Interviewer: The target is a carboxypeptidase regulatory-like domain-containing protein from Planctomycetia: MKRFIWTTIPYLFLVALLTGCGQAGPETGQVSGTVTYNGKTLPAGTIVFIPEKEGSLTAYAEIQEDGTYVAGTEAFGPGVPLGKHRVMISAFIDHGPEKPVEAILPEKFSSDRKSGLTVDVEPGDNVVDFPL

The starting design is a 64-residue minibinder: SRRFRERMKREARIYKRYLEHLLERTKDEEERRRIEDMLRFMEENEDNPFIVIFAFFAFMDYLQ

A model of the two together, with the target as the first chain:
Amino acid sequence: MKRFIWTTIPYLFLVALLTGCGQAGPETGQVSGTVTYNGKTLPAGTIVFIPEKEGSLTAYAEIQEDGTYVAGTEAFGPGVPLGKHRVMISAFIDHGPEKPVEAILPEKFSSDRKSGLTVDVEPGDNVVDFPL
Amino acid sequence: SRRFRERMKREARIYKRYLEHLLERTKDEEERRRIEDMLRFMEENEDNPFIVIFAFFAFMDYLQ
Repeated sequence: MKRFIWTTIPYLFLVALLTGCGQAGPETGQVSGTVTYNGKTLPAGTIVFIPEKEGSLTAYAEIQEDGTYVAGTEAFGPGVPLGKHRVMISAFIDHGPEKPVEAILPEKFSSDRKSGLTVDVEPGDNVVDFPL
Repeated sequence: SRRFRERMKREARIYKRYLEHLLERTKDEEERRRIEDMLRFMEENEDNPFIVIFAFFAFMDYLQ
């Protein structure tokens, strides 16, 4: 009589370790809010969030026609890295091919040195309004 | 995401059109050359709207 020996192969999912090649994103908070200028919602523009922490990612948002925005990064989509950011805002209206593009925000807001705009991003939801 | 990138591409195209119109009004040879160099940079990098937008903000700051 021969004993049947089952070799238990410990296939602890080492494959899962190898498939972990996807780069984990930085810790982020969700950043959204409303931009106004002279008490009116700003109907267009771009927001840039410059991290003060070295090696962190720059974040961006498009300002919607209702003045709302949701920020994200190129690499990881929605969310802004935690910590302090300097903020720049630029806004232009495209009136079509026959008219010049119109600047609708003072140029000082497009400079991180002159804008005076900052945000400190915390984990979770950050509702950040920019009354300009 | 692809939708976010496409929104940023639309923004970058607006900035490019702004600079094209600025170039038409600019007479100083050195200023014209700086604007032309920035427009070339935008054209060479049209597939990455994020670096185009960042560079636009930096460029506009130096014009001030």

Where does it sit?

Designer: Its first and third helices cover target strands bearing Thr46, Val48, Tyr60, Glu62 and Met88, and reach loops bearing Glu74, Phe92, Asp94 and Arg113. All structures and outcomes here are computed, not measured.

Interviewer: Are the binder replacements Arg10→Asn, Glu11→Lys and Gln64→Ile neutral for binding?

Designer: No, they're predicted to be detrimental. Lys11 turns a repulsion with target Glu62 into a salt bridge, but Arg10's bridge to it disappears, as do the binder tail's hydrogen bonds to target Glu107 and Lys114. Those losses may outweigh the gain. The start remains our template, the best design so far.

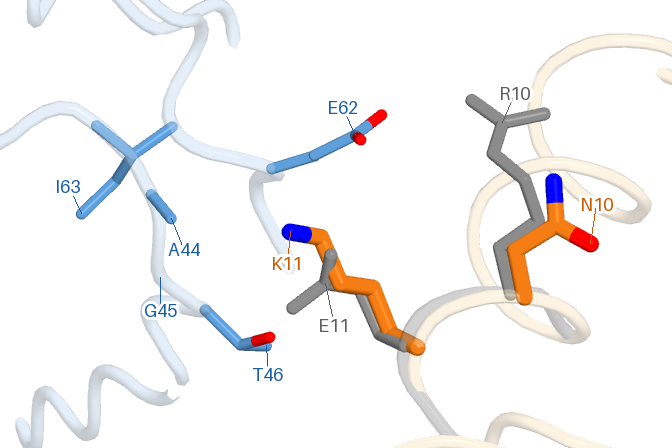
Glu11→Lys and Arg10→Asn near target Thr46 and Glu62, with old side chains gray, new ones orange and target residues blue. Dashes in these pictures mark polar contacts in a single prediction; only those that persist from model to model count as bonds in the text.

Interviewer: Is the Ser1→His, Ile53→Gln variant a weaker or stronger partner?

Designer: Far weaker, the prediction says, with no reliable placement on the target. Ser1 has no lasting contact, whereas Ile53 in helix 3 rests against target Tyr60, so making that spot polar is the likelier cause.

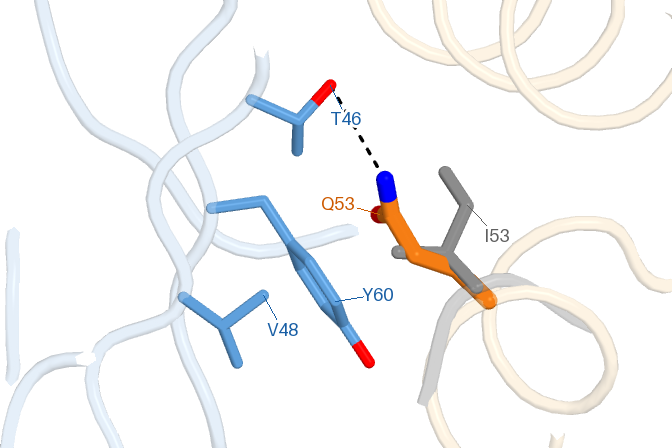
Ile53→Gln beside target Thr46, Val48 and Tyr60.

Interviewer: Tell me whether Phe4→Leu with Phe57→Met gains or loses affinity.

Designer: Neither; predicted affinity is about unchanged, so the template stays. Leu4 keeps target Tyr60 and Gly72 and adds Thr73. Met57 loses target Ile89 and Ser110 but still covers Thr46, Val48, Met88 and Ser90, suggesting a long nonpolar chain can substitute for the ring.

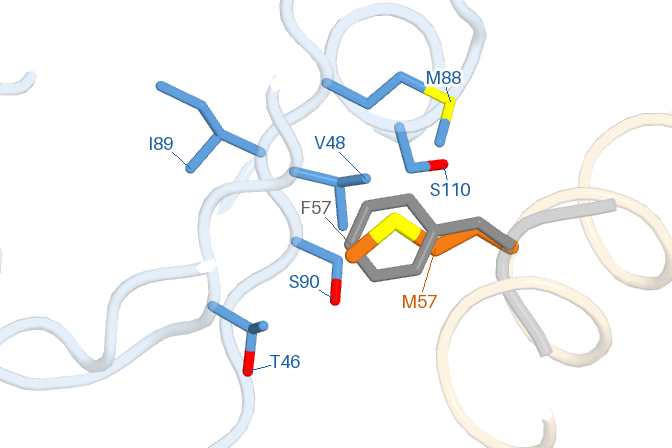
Phe57→Met among target Thr46, Val48, Met88 and Ser90.

Interviewer: Is Arg17→Ser with Phe57→Leu a neutral step?

Designer: No, it's computed to be very detrimental. Serine gives up Arg17's salt bridge to target Asp94 and hydrogen bond to the Gly96 backbone. Leu57 reaches only Val48 and Met88 of the ring's target patch. Either loss could matter.

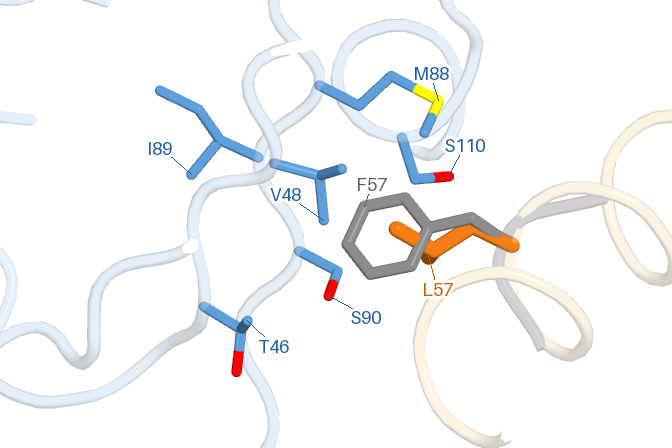
Phe57→Leu facing target Val48, Met88 and Ser90.

Interviewer: Do Phe4→Thr, Arg17→Lys and Gln64→His make a weaker or stronger partner?

Designer: Much weaker, as modelled. Lys17 keeps the bridge to target Asp94, and His64 still bonds to target Glu107 and Lys114. Thr4, however, lets go of target Tyr60 and Gly72, so I suspect the lost hydrophobic bulk.

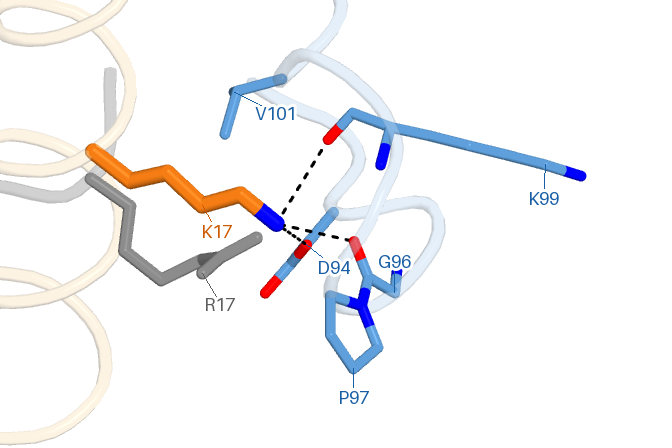
Arg17→Lys near target Asp94, Gly96 and Lys99.

Interviewer: Does Tyr18→Met with Phe50→Asn gain or lose affinity?

Designer: It loses a great deal of predicted affinity, and the contacts don't explain why. Met18 still touches target Phe92 and Val101, while Asn50 keeps target Tyr60 and Glu74, even adding a hydrogen bond. Both replacements remove aromatic surface, which might matter.

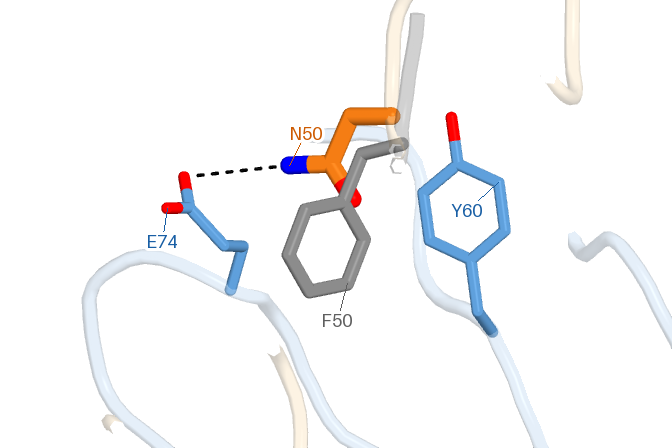
Phe50→Asn beside target Tyr60 and Glu74.

Interviewer: Is Phe4→Leu with Glu11→Gln neutral as far as binding goes?

Designer: No, it's predicted to be beneficial, and becomes the template. Gln11 keeps the hydrogen bond to target Thr46 and bonds to Glu62, which the glutamate repels. Leu4 again adds target Thr73, and binder Met8 gains target Thr46 and Tyr60. Charge relief is a plausible reason, though neither replacement is tested alone.

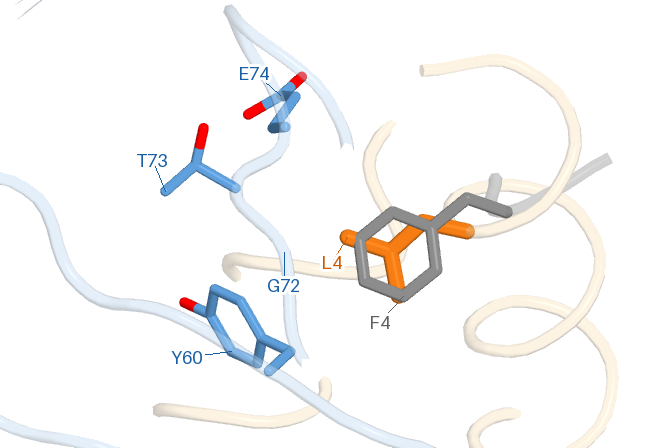
Phe4→Leu near target Tyr60, Gly72 and Thr73.

Interviewer: Is the Arg7→Glu, His21→Gln variant weaker or stronger?

Designer: Stronger, it appears from the prediction, and both carry forward. Gln21 keeps histidine's contact with target Pro100 and adds packing and a backbone hydrogen bond at Val101. That may outweigh position 7, where a salt bridge to target Glu62 becomes a repulsion and a bond to target Gln64 disappears.

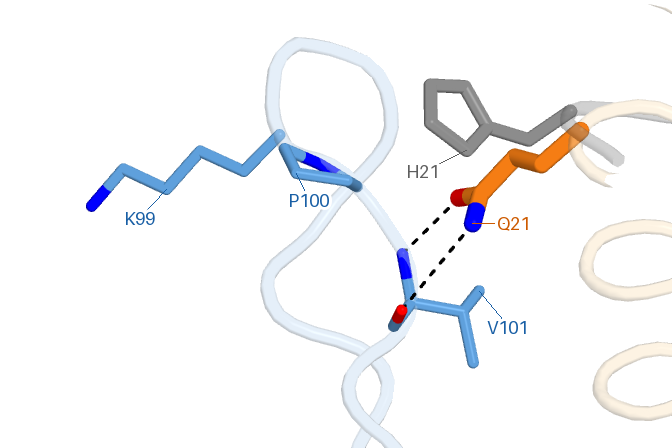
His21→Gln beside target Pro100 and Val101.

Interviewer: Tell me whether Ile14→Glu, Tyr15→Leu and Gln21→Ile gain or lose affinity.

Designer: They lose heavily in the prediction, which settles on no dependable arrangement. Glu14 would put an acid beside target Asp94, while the nonpolar side chains at 15 and 21 cannot reproduce the hydrogen bonds to target Thr46 and Val101. All three could contribute.

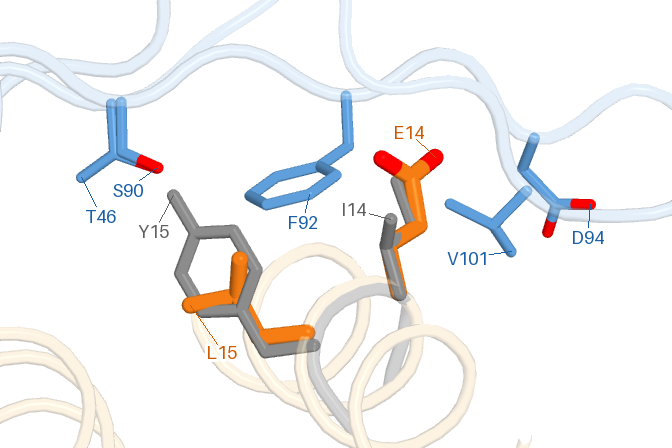
Ile14→Glu and Tyr15→Leu near target Thr46, Phe92 and Asp94, with the variant laid onto the template's pose.

Interviewer: Are Glu7→His, Gln11→Asn and Asp61→Trp neutral together?

Designer: No, they're expected to be very detrimental. Trp61 lies against target Ser111 and Arg113 without aspartate's hydrogen bond and salt bridge. The shorter Asn11 keeps its hydrogen bonds but loses packing with target Glu62, and binder Arg10's bridge goes too. Removing the repulsion at position 7 apparently cannot compensate.

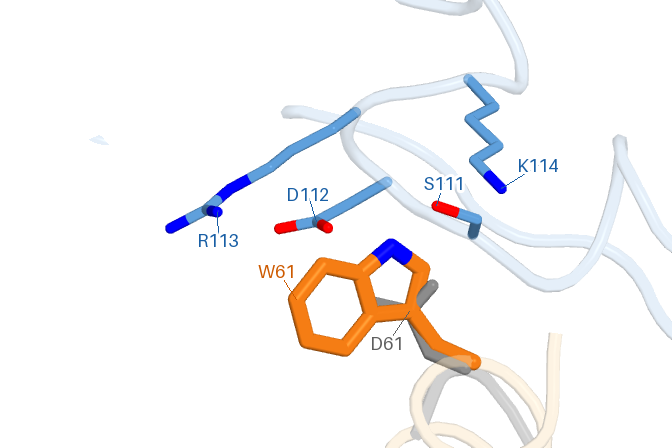
Asp61→Trp beside target Ser111 and Arg113.

Interviewer: With Met8→Glu, Arg10→Gln and Gln11→Phe, is the binder a weaker or stronger partner?

Designer: Far weaker, as computed. Target Glu62 loses both Arg10's salt bridge and Gln11's hydrogen bond. Where Met8 spans target Thr46, Tyr60, Ala61 and Glu62, Glu8 holds only Tyr60. This end of helix 1 seems to loosen.

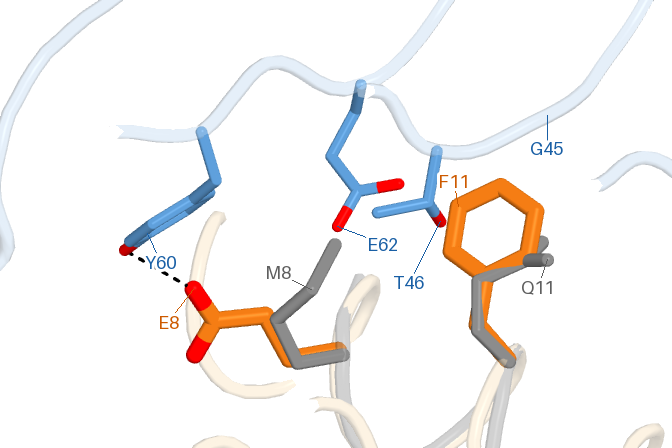
Met8→Glu and Gln11→Phe near target Thr46, Tyr60 and Glu62, with the old binder laid onto the new pose.

Interviewer: Does Arg17→Tyr with Phe57→Ser gain or lose affinity?

Designer: Predicted affinity falls sharply. Tyr17 only grazes target Asp94 and Val101, lacking arginine's salt bridge and backbone bonds. Little Ser57 reaches just target Met88, probably leaving that patch underfilled.

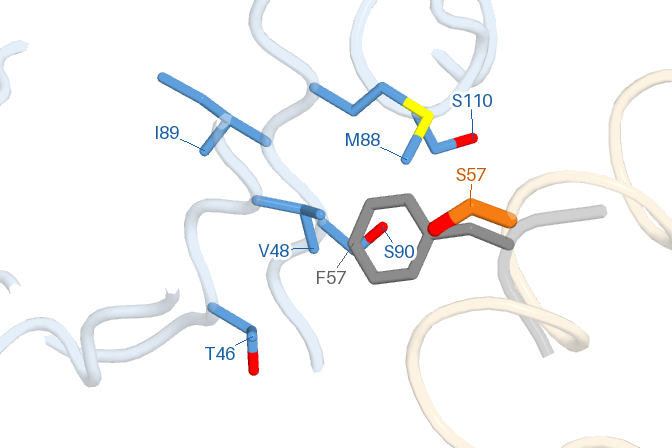
Phe57→Ser facing target Val48, Met88 and Ser90.

Interviewer: Is the step Ile14→His, Gln21→Met and Met60→Ala neutral?

Designer: No, it's modelled as strongly detrimental. Met21 keeps target Pro100 but loses Val101, hydrogen bond included, and binder Arg17 loses a bond to the target Lys99 backbone. His14 still meets target Asp94, and binder position 60 is marginal either way. A looser hold on that loop may contribute.

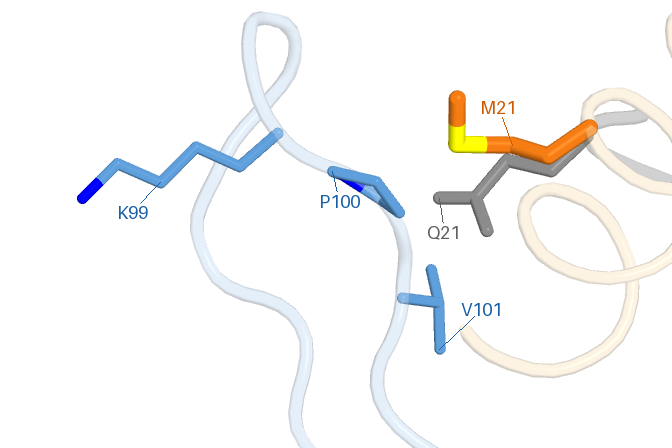
Gln21→Met near target Lys99, Pro100 and Val101.

Interviewer: Is the Lys9→Ala, Tyr15→Gln, Phe54→Lys variant weaker or stronger?

Designer: Stronger, by prediction, so it becomes the template. Gln15 stays against target Phe92 but drops tyrosine's bond to Thr46. Lys54 trades target Ile50 for Thr58 and Tyr60, and position 9 has no lasting contact either way. Binder Ile14 gains target Phe92 and binder Ile53 gains target Thr46, so the helices may seat more closely.

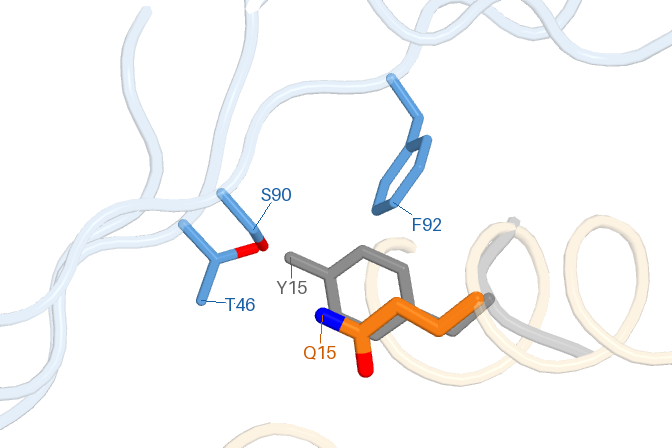
Tyr15→Gln beside target Thr46, Ser90 and Phe92.

Interviewer: Tell me whether Glu7→His with Ile53→Glu gains or loses affinity.

Designer: It loses substantially, as modelled. His7 looks helpful, shedding a repulsion and bonding to target Gly45 and Thr46. But Glu53 leaves target Tyr60 and only brushes Thr46. As with glutamine there, I infer that the position needs a nonpolar side chain.

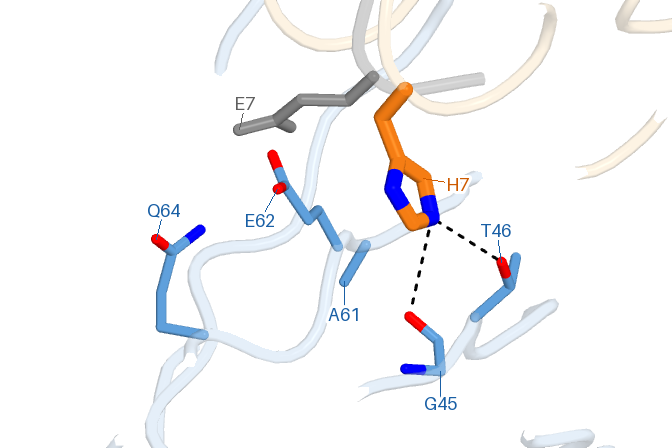
Glu7→His near target Gly45, Thr46 and Glu62.

Interviewer: Are Ile14→Gln, Gln15→Tyr and Phe57→Asn neutral for binding?

Designer: No, they're predicted to be very detrimental. Tyr15 restores its bond to target Thr46, but Gln14 loses target Phe92, and Asn57 manages only packing with target Met88 and a bond to Ser90. The new hydrogen bonds seem a poor exchange for hydrophobic coverage.

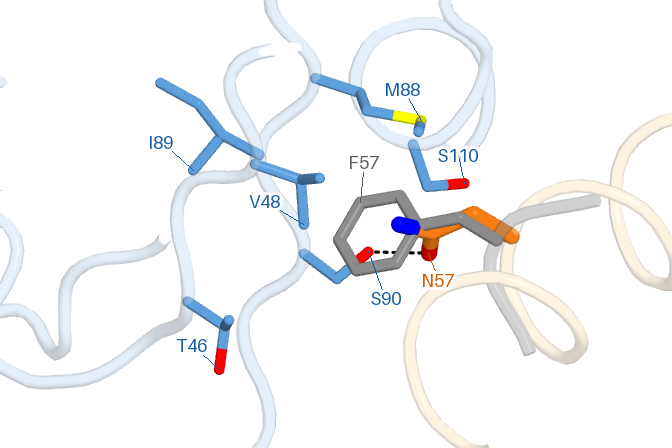
Phe57→Asn among target Val48, Met88 and Ser90.

Interviewer: Which design comes out best overall?

Designer: The one carrying Phe4→Leu, Arg7→Glu, Lys9→Ala, Glu11→Gln, Tyr15→Gln, His21→Gln and Phe54→Lys. It is predicted to be far better than the start, with a confidently modelled interface: SRRLREEMARQARIQKRYLEQLLERTKDEEERRRIEDMLRFMEENEDNPFIVIKAFFAFMDYLQ

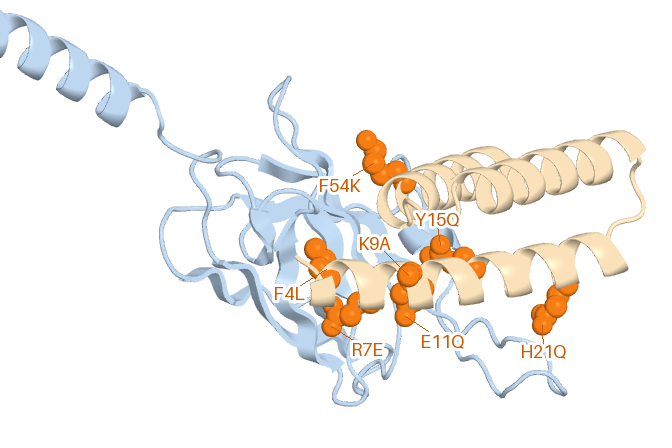
The whole final complex, with the target pale blue, the binder pale orange and side chains that differ from the start as orange spheres.

Interviewer: What does this target want from a binder?

Designer: The replacements come in groups, so individual preferences are inferences. The predictions favor a hydrophobic centre: binder Phe57, or perhaps methionine, over target Val48 and Met88, Ile53 and Met8 against target Thr46 and Tyr60, and Ile14 against target Phe92. They also favor leucine or phenylalanine at binder position 4, and keeping the aromatics at 18 and 50.

Around that centre, they favor matched polar partners: binder Gln11 and Arg10 for target Glu62, Arg17 for target Asp94, Gln21 for the target Val101 backbone, and Asp61 for target Ser111 and Arg113. They argue against polar side chains at binder position 53, short ones at 57, and trading away broad nonpolar packing for an extra hydrogen bond.